Researcher: The target is a NUDIX domain-containing protein from Micrococcaceae.

Target sequence: MSNTVTISGDATAIPHSRTVIAVVVEWRGKLALFKRSQRLDHDQGLWHCITGFMEEGASPNQQAAQELQEETGLRTEDLLGFRQGQNVVVIDSQQLPWMIHTFVAISSTRRMTIDWEHDAYRWTSVGRIKRFANRVSWLDSVLSATGYVSDNASPPQLR

Starting binder: MEIEEDIVIRYFVKVKRLFRRLMKNEKLSGAEKEIIRNLYFATSDLMKLFRKGDIGLDEYIEKINKLEAALKKFE

Backbone model:
Amino acid sequence: MSNTVTISGDATAIPHSRTVIAVVVEWRGKLALFKRSQRLDHDQGLWHCITGFMEEGASPNQQAAQELQEETGLRTEDLLGFRQGQNVVVIDSQQLPWMIHTFVAISSTRRMTIDWEHDAYRWTSVGRIKRFANRVSWLDSVLSATGYVSDNASPPQLR
Amino acid sequence: MEIEEDIVIRYFVKVKRLFRRLMKNEKLSGAEKEIIRNLYFATSDLMKLFRKGDIGLDEYIEKINKLEAALKKFE
Repeated sequence: MSNTVTISGDATAIPHSRTVIAVVVEWRGKLALFKRSQRLDHDQGLWHCITGFMEEGASPNQQAAQELQEETGLRTEDLLGFRQGQNVVVIDSQQLPWMIHTFVAISSTRRMTIDWEHDAYRWTSVGRIKRFANRVSWLDSVLSATGYVSDNASPPQLR
Repeated sequence: MEIEEDIVIRYFVKVKRLFRRLMKNEKLSGAEKEIIRNLYFATSDLMKLFRKGDIGLDEYIEKINKLEAALKKFE
């Protein structure tokens, strides 16, 4: 049997460079949406959750906590809970798969200090997320994978 | 197998880490941090050019390395 070789072109062989984390931030039953900066390389100005590329040497859990702190200022002691959701595979515009490790951070505080990567944040109810028409195409898949919406849609295409 | 986009992402992530470290450095002035931020936004512009096909992999690597070197001067 071949080891990890050429056969692993499947979804299970998604390279580390195409692996990201996504963190849904909740406070008292509301979810935070973050407006991506107009200066970013993609999805500029769209509403999303906290995301980041996987770095070498970190577990998905460690990476998610690091991105959360860097981008919102929320430290472990600010959280009432931190849990992993289901993984999601998303297909980009070149038909390449991306692995998304999803997480939920339950914040004890409403106040966050966003960094340069985001222009704004808003707390909203789950039912009102549809009103953010300018949201990243795979946000809904993350919300499904973390249990905030009851149904999953077809995998969205990354931009 | 590693494709060109995977290589480009690896360089981009390395520069993003350097940028984040610099922005946390309390010894850098606000003016220095503005320069650093603009250099980092240039890396985002470079990624857009690559994705549009306006530059190839070799040109991307050459230019991202120059941007990284410019950022390293603030370490």

Modeller: All structures and outcomes here are computational predictions, judged at the binding interface rather than measured.

Researcher: The binder's Lys48, in helix 2, lies against the target's Asp41 and hydrogen-bonds to the backbone of its Leu40. Is K48R enhancing, neutral or detrimental for affinity?

Modeller: Predicted neutral, so the starting design remains the baseline. Arginine keeps the charge and the same contacts, which probably explains the tie, although binder Phe12 also reaches target Asp41.

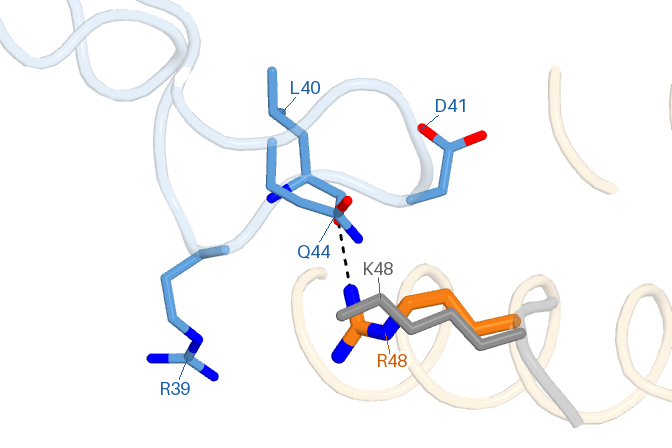
K48R beside target Leu40 and Asp41, with the old side chain gray, the new one orange and target residues blue. Only one of the repeated predictions is pictured each time, with dashes for its possible hydrogen bonds; the text goes by what most predictions agree on, which may be fewer bonds.

Researcher: Binder Asp6, in helix 1, packs against and hydrogen-bonds to target Ser17, and forms a salt bridge with target Arg18. Does D6G disrupt association?

Modeller: Yes, severely in the prediction, so Asp6 stays. No reliable bound arrangement emerges. Glycine has no side chain to make those interactions and may also loosen the helix.

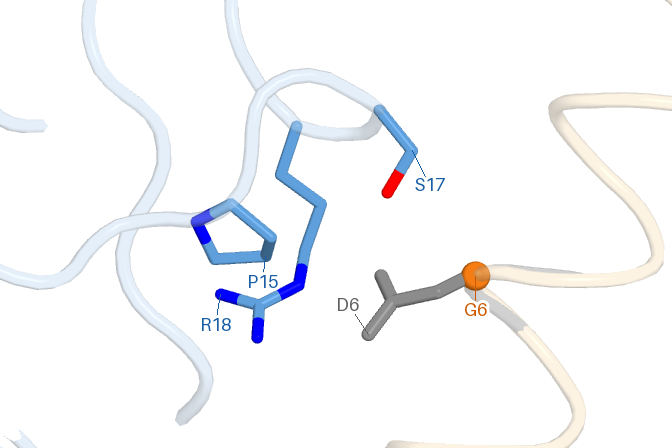
D6G overlaid on the earlier pose, near target Pro15, Ser17 and Arg18.

Researcher: Binder Glu5, in helix 1, sits near the target's similarly charged Asp92. How does E5V affect the favourability of binding?

Modeller: It is predicted to rise, and this variant becomes the baseline. Val5 only grazes target Arg18 and Leu96, so the benefit probably comes from relieving charge repulsion more than from new packing.

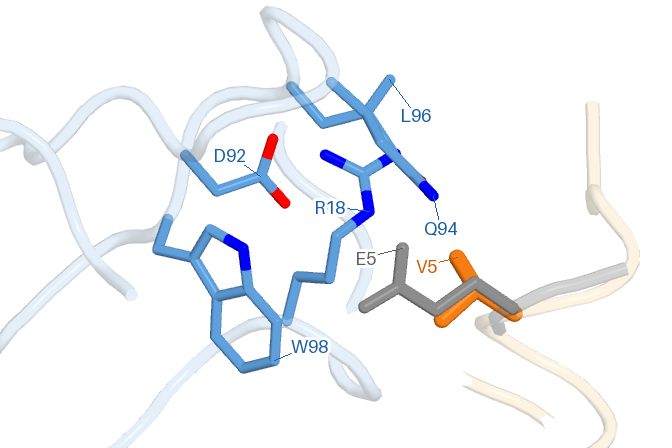
E5V with target Arg18, Asp92 and Leu96.

Researcher: Binder Lys24, in helix 1, forms a salt bridge with target Glu70. How would binding shift with K24H?

Modeller: Little shift is expected, and the baseline stands. Histidine packs against Glu70 and hydrogen-bonds to it, plausibly compensating for the salt bridge. Meanwhile, target Trp116 trades binder Tyr40 and Phe41 for Met23.

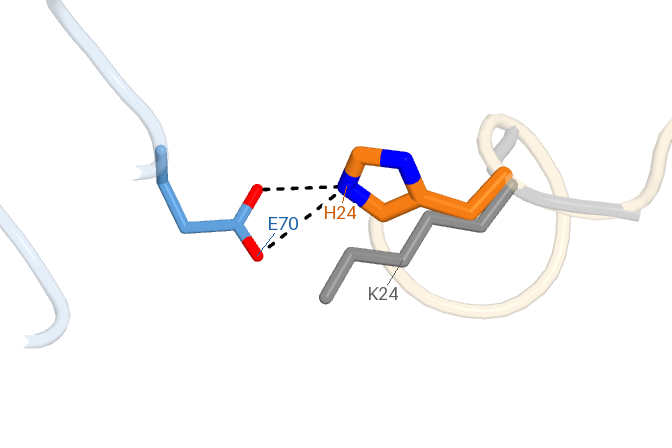
K24H beside target Glu70.

Researcher: In the baseline, binder Asp6 touches target Pro15 as well as bonding to Ser17 and Arg18. Is D6Q worth making?

Modeller: Probably not, as predicted binding falls sharply. Glutamine merely rests on target Ser17, and binder Ile3 loses target Leu96. Binder Glu2 picks up target Arg18 and binder Arg20 pairs with target Glu70, but neither seems to replace a short, charged side chain here.

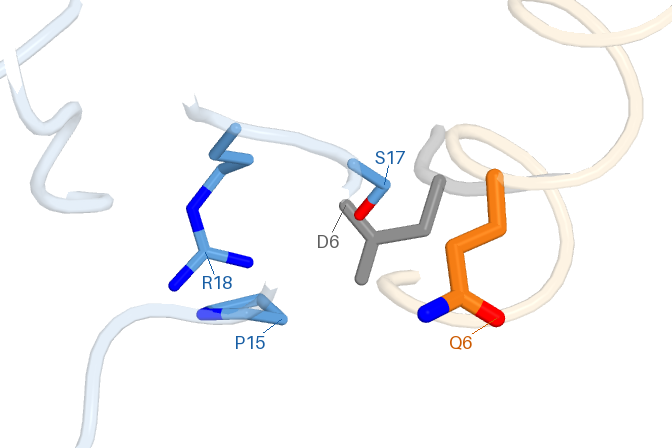
D6Q with target Pro15, Ser17 and Arg18.

Researcher: Binder Ser44, in helix 2, only brushes target Arg39 and Asp41. How would you classify S44N?

Modeller: As enhancing predicted affinity, so it joins the baseline. Asparagine packs against target Leu40 and Asp41 and hydrogen-bonds to the Asp41 backbone, suggesting that its longer reach suits this loop. Other changes may contribute: binder Arg20 pairs with target Glu70, binder Tyr40 hydrogen-bonds to target Glu117, and binder Met23 replaces Tyr40 and Phe41 against target Trp116.

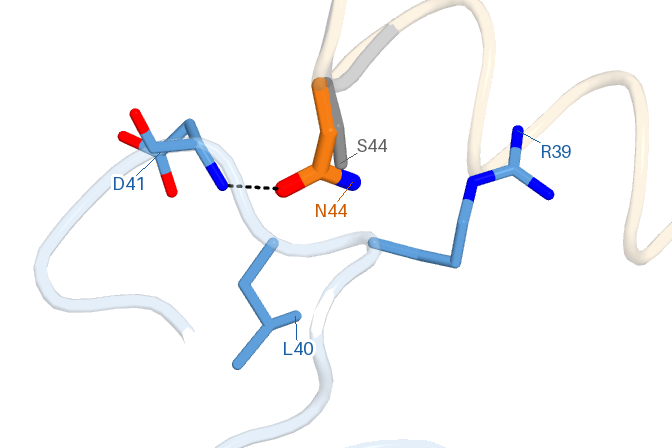
S44N beside target Arg39, Leu40 and Asp41.

Researcher: Binder Arg20, in helix 1, forms salt bridges with target Glu67, Glu70, Glu71 and Glu117. Binder Met47, in helix 2, packs against target Asp41. Do R20W and M47F together disrupt association?

Modeller: Yes, heavily in the model, and neither is kept. The binder repositions, with Trp20 against target Glu70, Asp115 and Trp116, and Phe47 hardly reaching Asp41. Target Glu70 also swaps binder Lys24 for Arg17. Removing a positive charge from an acidic cluster is a plausible cause, but the mutations' effects cannot be separated.

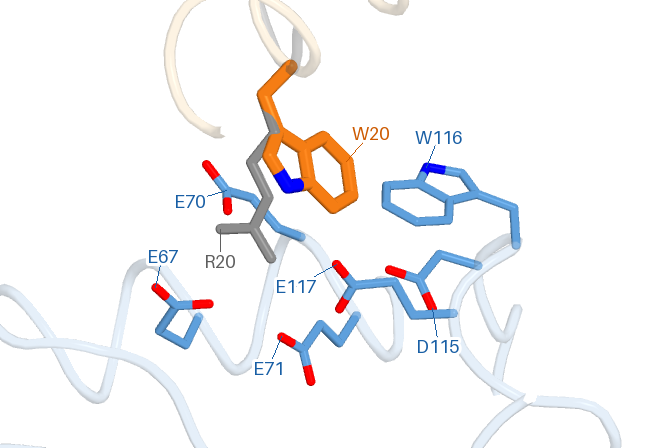
R20W among target Glu67, Glu70, Glu71, Asp115, Trp116 and Glu117.

Researcher: What does D6Y do to the favourability of binding, replacing the binder aspartate that engages target Pro15, Ser17 and Arg18?

Modeller: The computed favourability drops steeply, so the baseline is unchanged. Tyrosine retains only packing on target Ser17, while binder Ile9 loses that residue and binder Ile3 loses target Leu96. Binder Glu2 again pairs with target Arg18 without a rescue. Bulk appears no substitute for aspartate's charge and hydrogen bond.

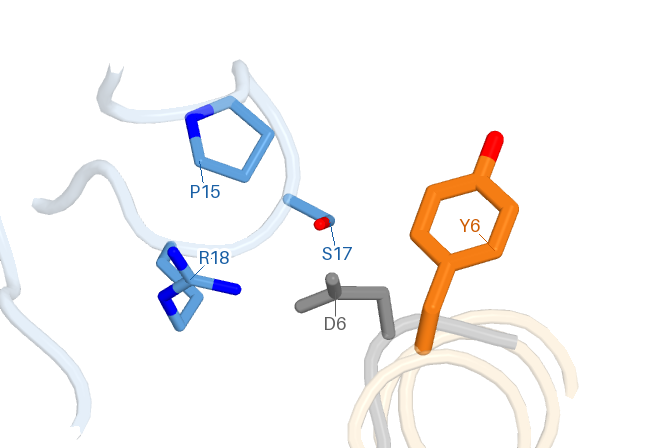
D6Y with target Pro15, Ser17 and Arg18.

Researcher: Binder Met23, in helix 1, rests on target Trp116. Which way would M23F move binding?

Modeller: Probably neither way, by the prediction, so methionine stays. Phenylalanine rests on the same tryptophan, and either hydrophobic side chain seems adequate there.

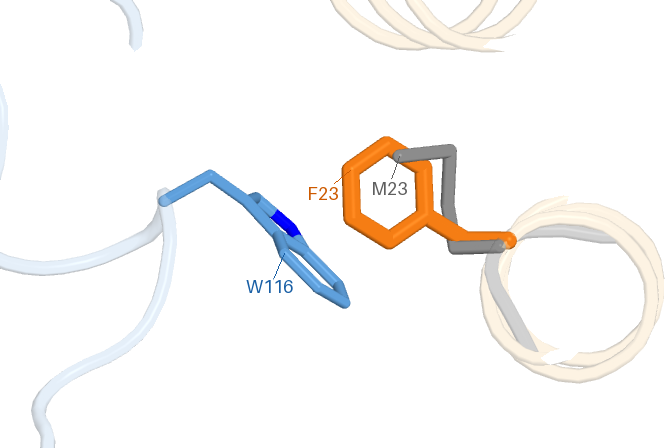
M23F beside target Trp116.

Researcher: I'm thinking about D6T with V13S, both in helix 1. Binder Asp6 holds target Ser17 and Arg18, while binder Val13 packs against target Phe53. Worth it?

Modeller: Probably not. A large loss is predicted, with no dependable placement of the binder, and both are dropped. Threonine lacks aspartate's charge, and serine offers an aromatic ring less hydrophobic surface. The result fits the other Asp6 replacements, but leaves the cost of V13S unknown.

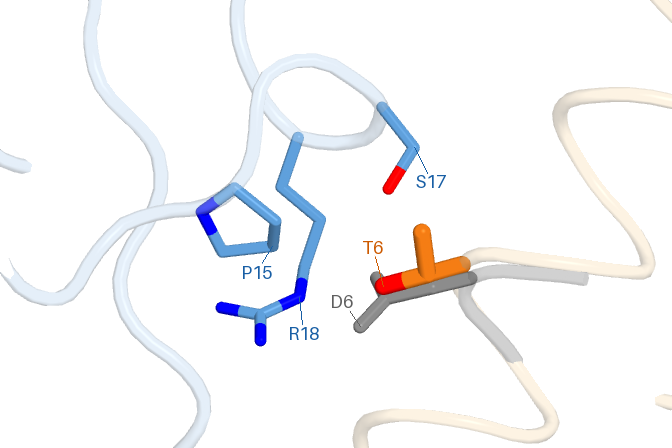
D6T overlaid on the earlier pose, near target Pro15, Ser17 and Arg18.

Researcher: Binder Ile3, in the N-terminal loop, packs against target Leu96. Binder Lys16, in helix 1, forms a salt bridge with target Glu117. Is I3V with K16I enhancing, neutral or detrimental?

Modeller: Detrimental to predicted affinity, so the baseline holds. The shorter valine scarcely reaches Leu96, and Ile16 finds no lasting partner. Binder Arg17 gains bonds to target Glu67, Glu70 and the Phe53 backbone, while binder Arg20 stops packing on Glu70. Thinner packing, the missing salt bridge or both could be responsible.

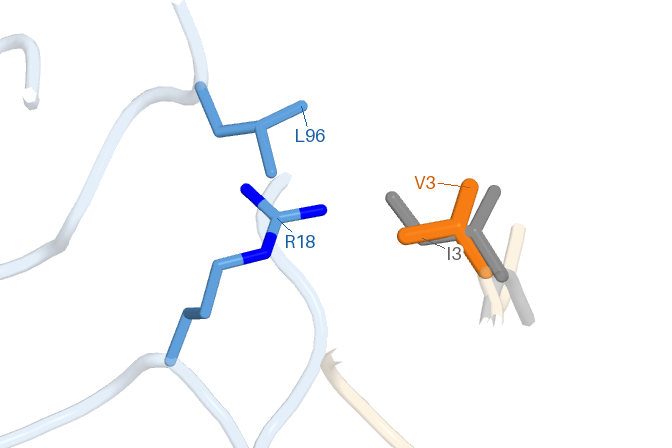
I3V near target Arg18 and Leu96.

Researcher: In helix 2, binder Asn38 has no stable contact with the target, and binder Lys48 lies against target Asp41. Do N38E and K48A together disrupt association?

Modeller: No, they are predicted to promote it, and both enter the baseline. Glu38 forms a salt bridge with target Arg39, and Ala48 still touches Asp41. Binder Tyr40 regains target Trp116, although binder Arg20 loses its salt bridges to target Glu70 and Glu117. The new charge pair may help, and alanine suits helices, but neither mutation can be credited alone.

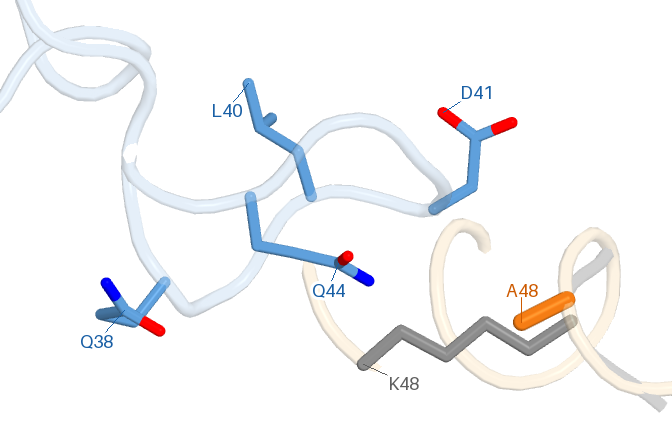
K48A near target Leu40 and Asp41.

Researcher: Binder Arg20 now forms salt bridges with target Glu67 and Glu71 and packs against Glu70. How does R20Y affect the favourability of binding?

Modeller: It falls greatly in the prediction, so arginine stays. The binder has no trustworthy docked position. Like tryptophan, tyrosine is bulky and uncharged, which suggests this acidic patch needs a positive partner.

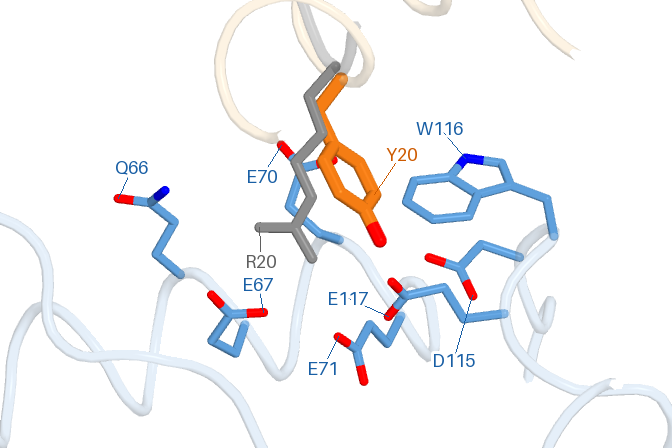
R20Y overlaid on the earlier pose, near target Glu67, Glu70 and Glu71.

Researcher: Binder Arg37, in helix 2, makes only glancing contact with target Trp116. How would binding shift with R37W?

Modeller: It is expected to weaken substantially, and the mutation is left out. The new tryptophan does pack against Trp116, and binder Arg20 regains target Glu117, while binder Arg17 stops packing on target Glu55. These contacts do not readily explain so large a loss.

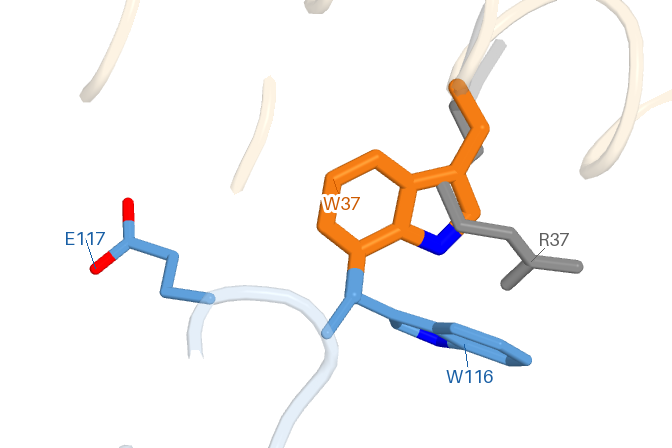
R37W beside target Trp116 and Glu117.

Researcher: Binder Lys52, in helix 2, has no persistent target contact. Is K52Q worthwhile?

Modeller: Probably not, since predicted binding drops sharply and the binder's placement becomes uncertain. Lys52 stays, though no direct contact accounts for the result.

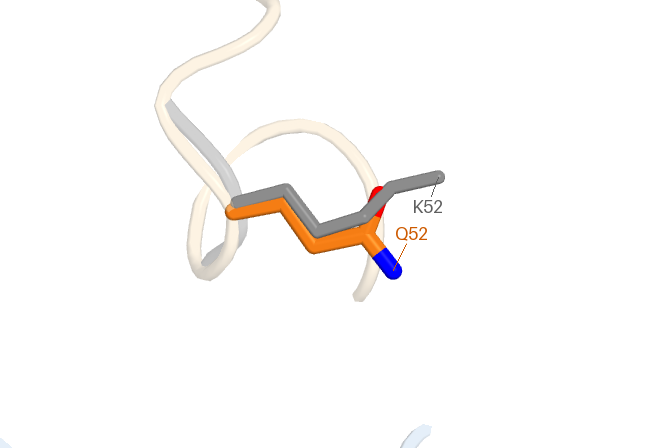
K52Q overlaid on the earlier pose, with no target residue close enough to draw.

Researcher: Binder Met47 packs against target Asp41. How would you classify M47L?

Modeller: As strongly detrimental to modelled affinity, so the baseline stands. Leucine makes no consistent target contact, and the binder moves. Phenylalanine also made little contact here, so methionine's flexible, unbranched chain may be what reaches this loop.

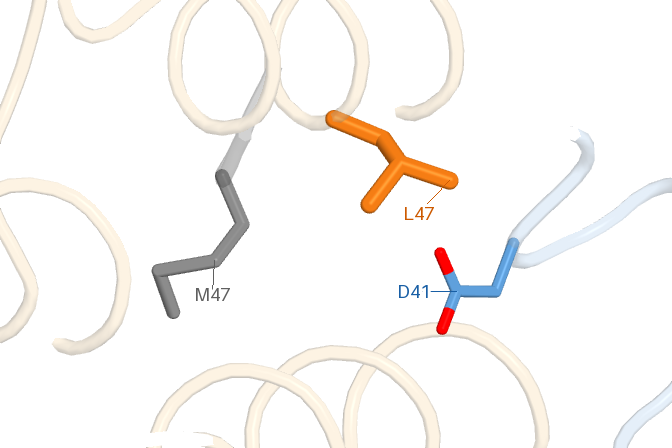
M47L near target Asp41.

Researcher: Binder Glu2, in the N-terminal loop, has no regular partner on the target. Does E2A disrupt association?

Modeller: Yes, the predicted disruption is large, and Glu2 is retained. Alanine finds no partner either, yet the binder changes position. The contacts leave this unexplained.

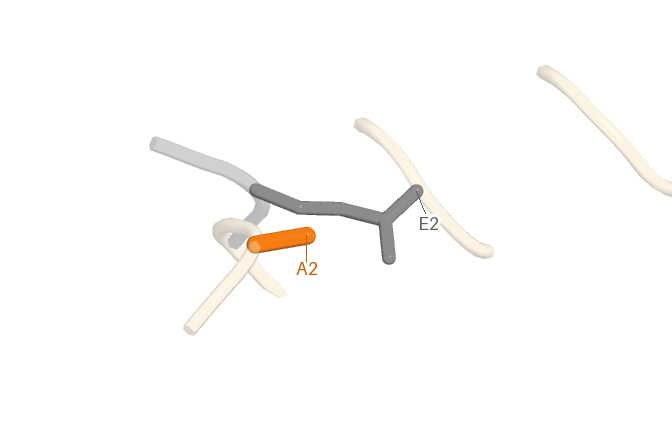
E2A, with no target residue close enough to draw.

Researcher: Which design is best overall?

Modeller: The one carrying E5V, N38E, S44N and K48A. Its predicted binding is far better than the starting design's, and its interface is modelled with confidence.

Final binder: MEIEVDIVIRYFVKVKRLFRRLMKNEKLSGAEKEIIRELYFATNDLMALFRKGDIGLDEYIEKINKLEAALKKFE

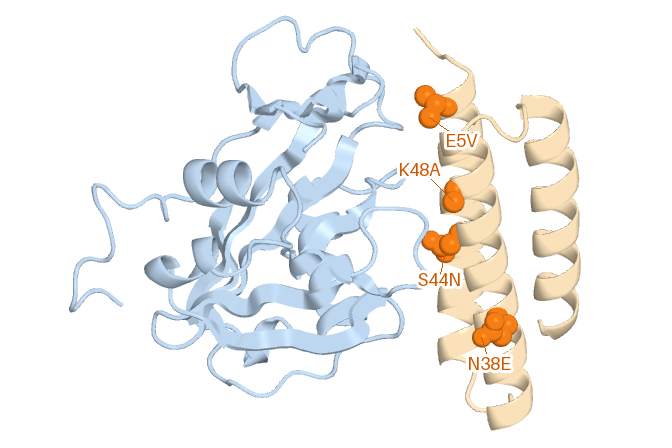
The final complex, with the target pale blue, the binder pale orange and side chains that differ from the start as orange spheres.

Researcher: What does this target want from a binder?

Modeller: Along helix 1, the predictions favour a short acid, Asp6, against target Ser17 and Arg18, and a positive Arg20 against target Glu67 and Glu71. Binder Lys16, Arg17 and Lys24 complement target Glu117, Glu55 and Glu70, although histidine also serves at position 24. Hydrophobic packing completes this face: binder Ile9, Phe12 and Val13 on target Phe53, Phe19 on target Trp116, and the nearby Ile3 on target Leu96. Most of those are supported by their contacts rather than by individual mutations.

On helix 2, the predictions favour Asn44 bonding to the backbone of target Asp41, with flexible Met47 alongside. The best design also pairs binder Glu38 with target Arg39 and binder Arg51 with target Asp41, and sets binder Tyr40 against target Trp116 and Glu117. Position 48 seems not to need a charge.

The predictions argue against an acid at binder position 5 near target Asp92, losing Asp6, aromatics at 20, tryptophan at 37 and leucine at 47. They also favour keeping binder Glu2 and Lys52, even though neither steadily touches the target.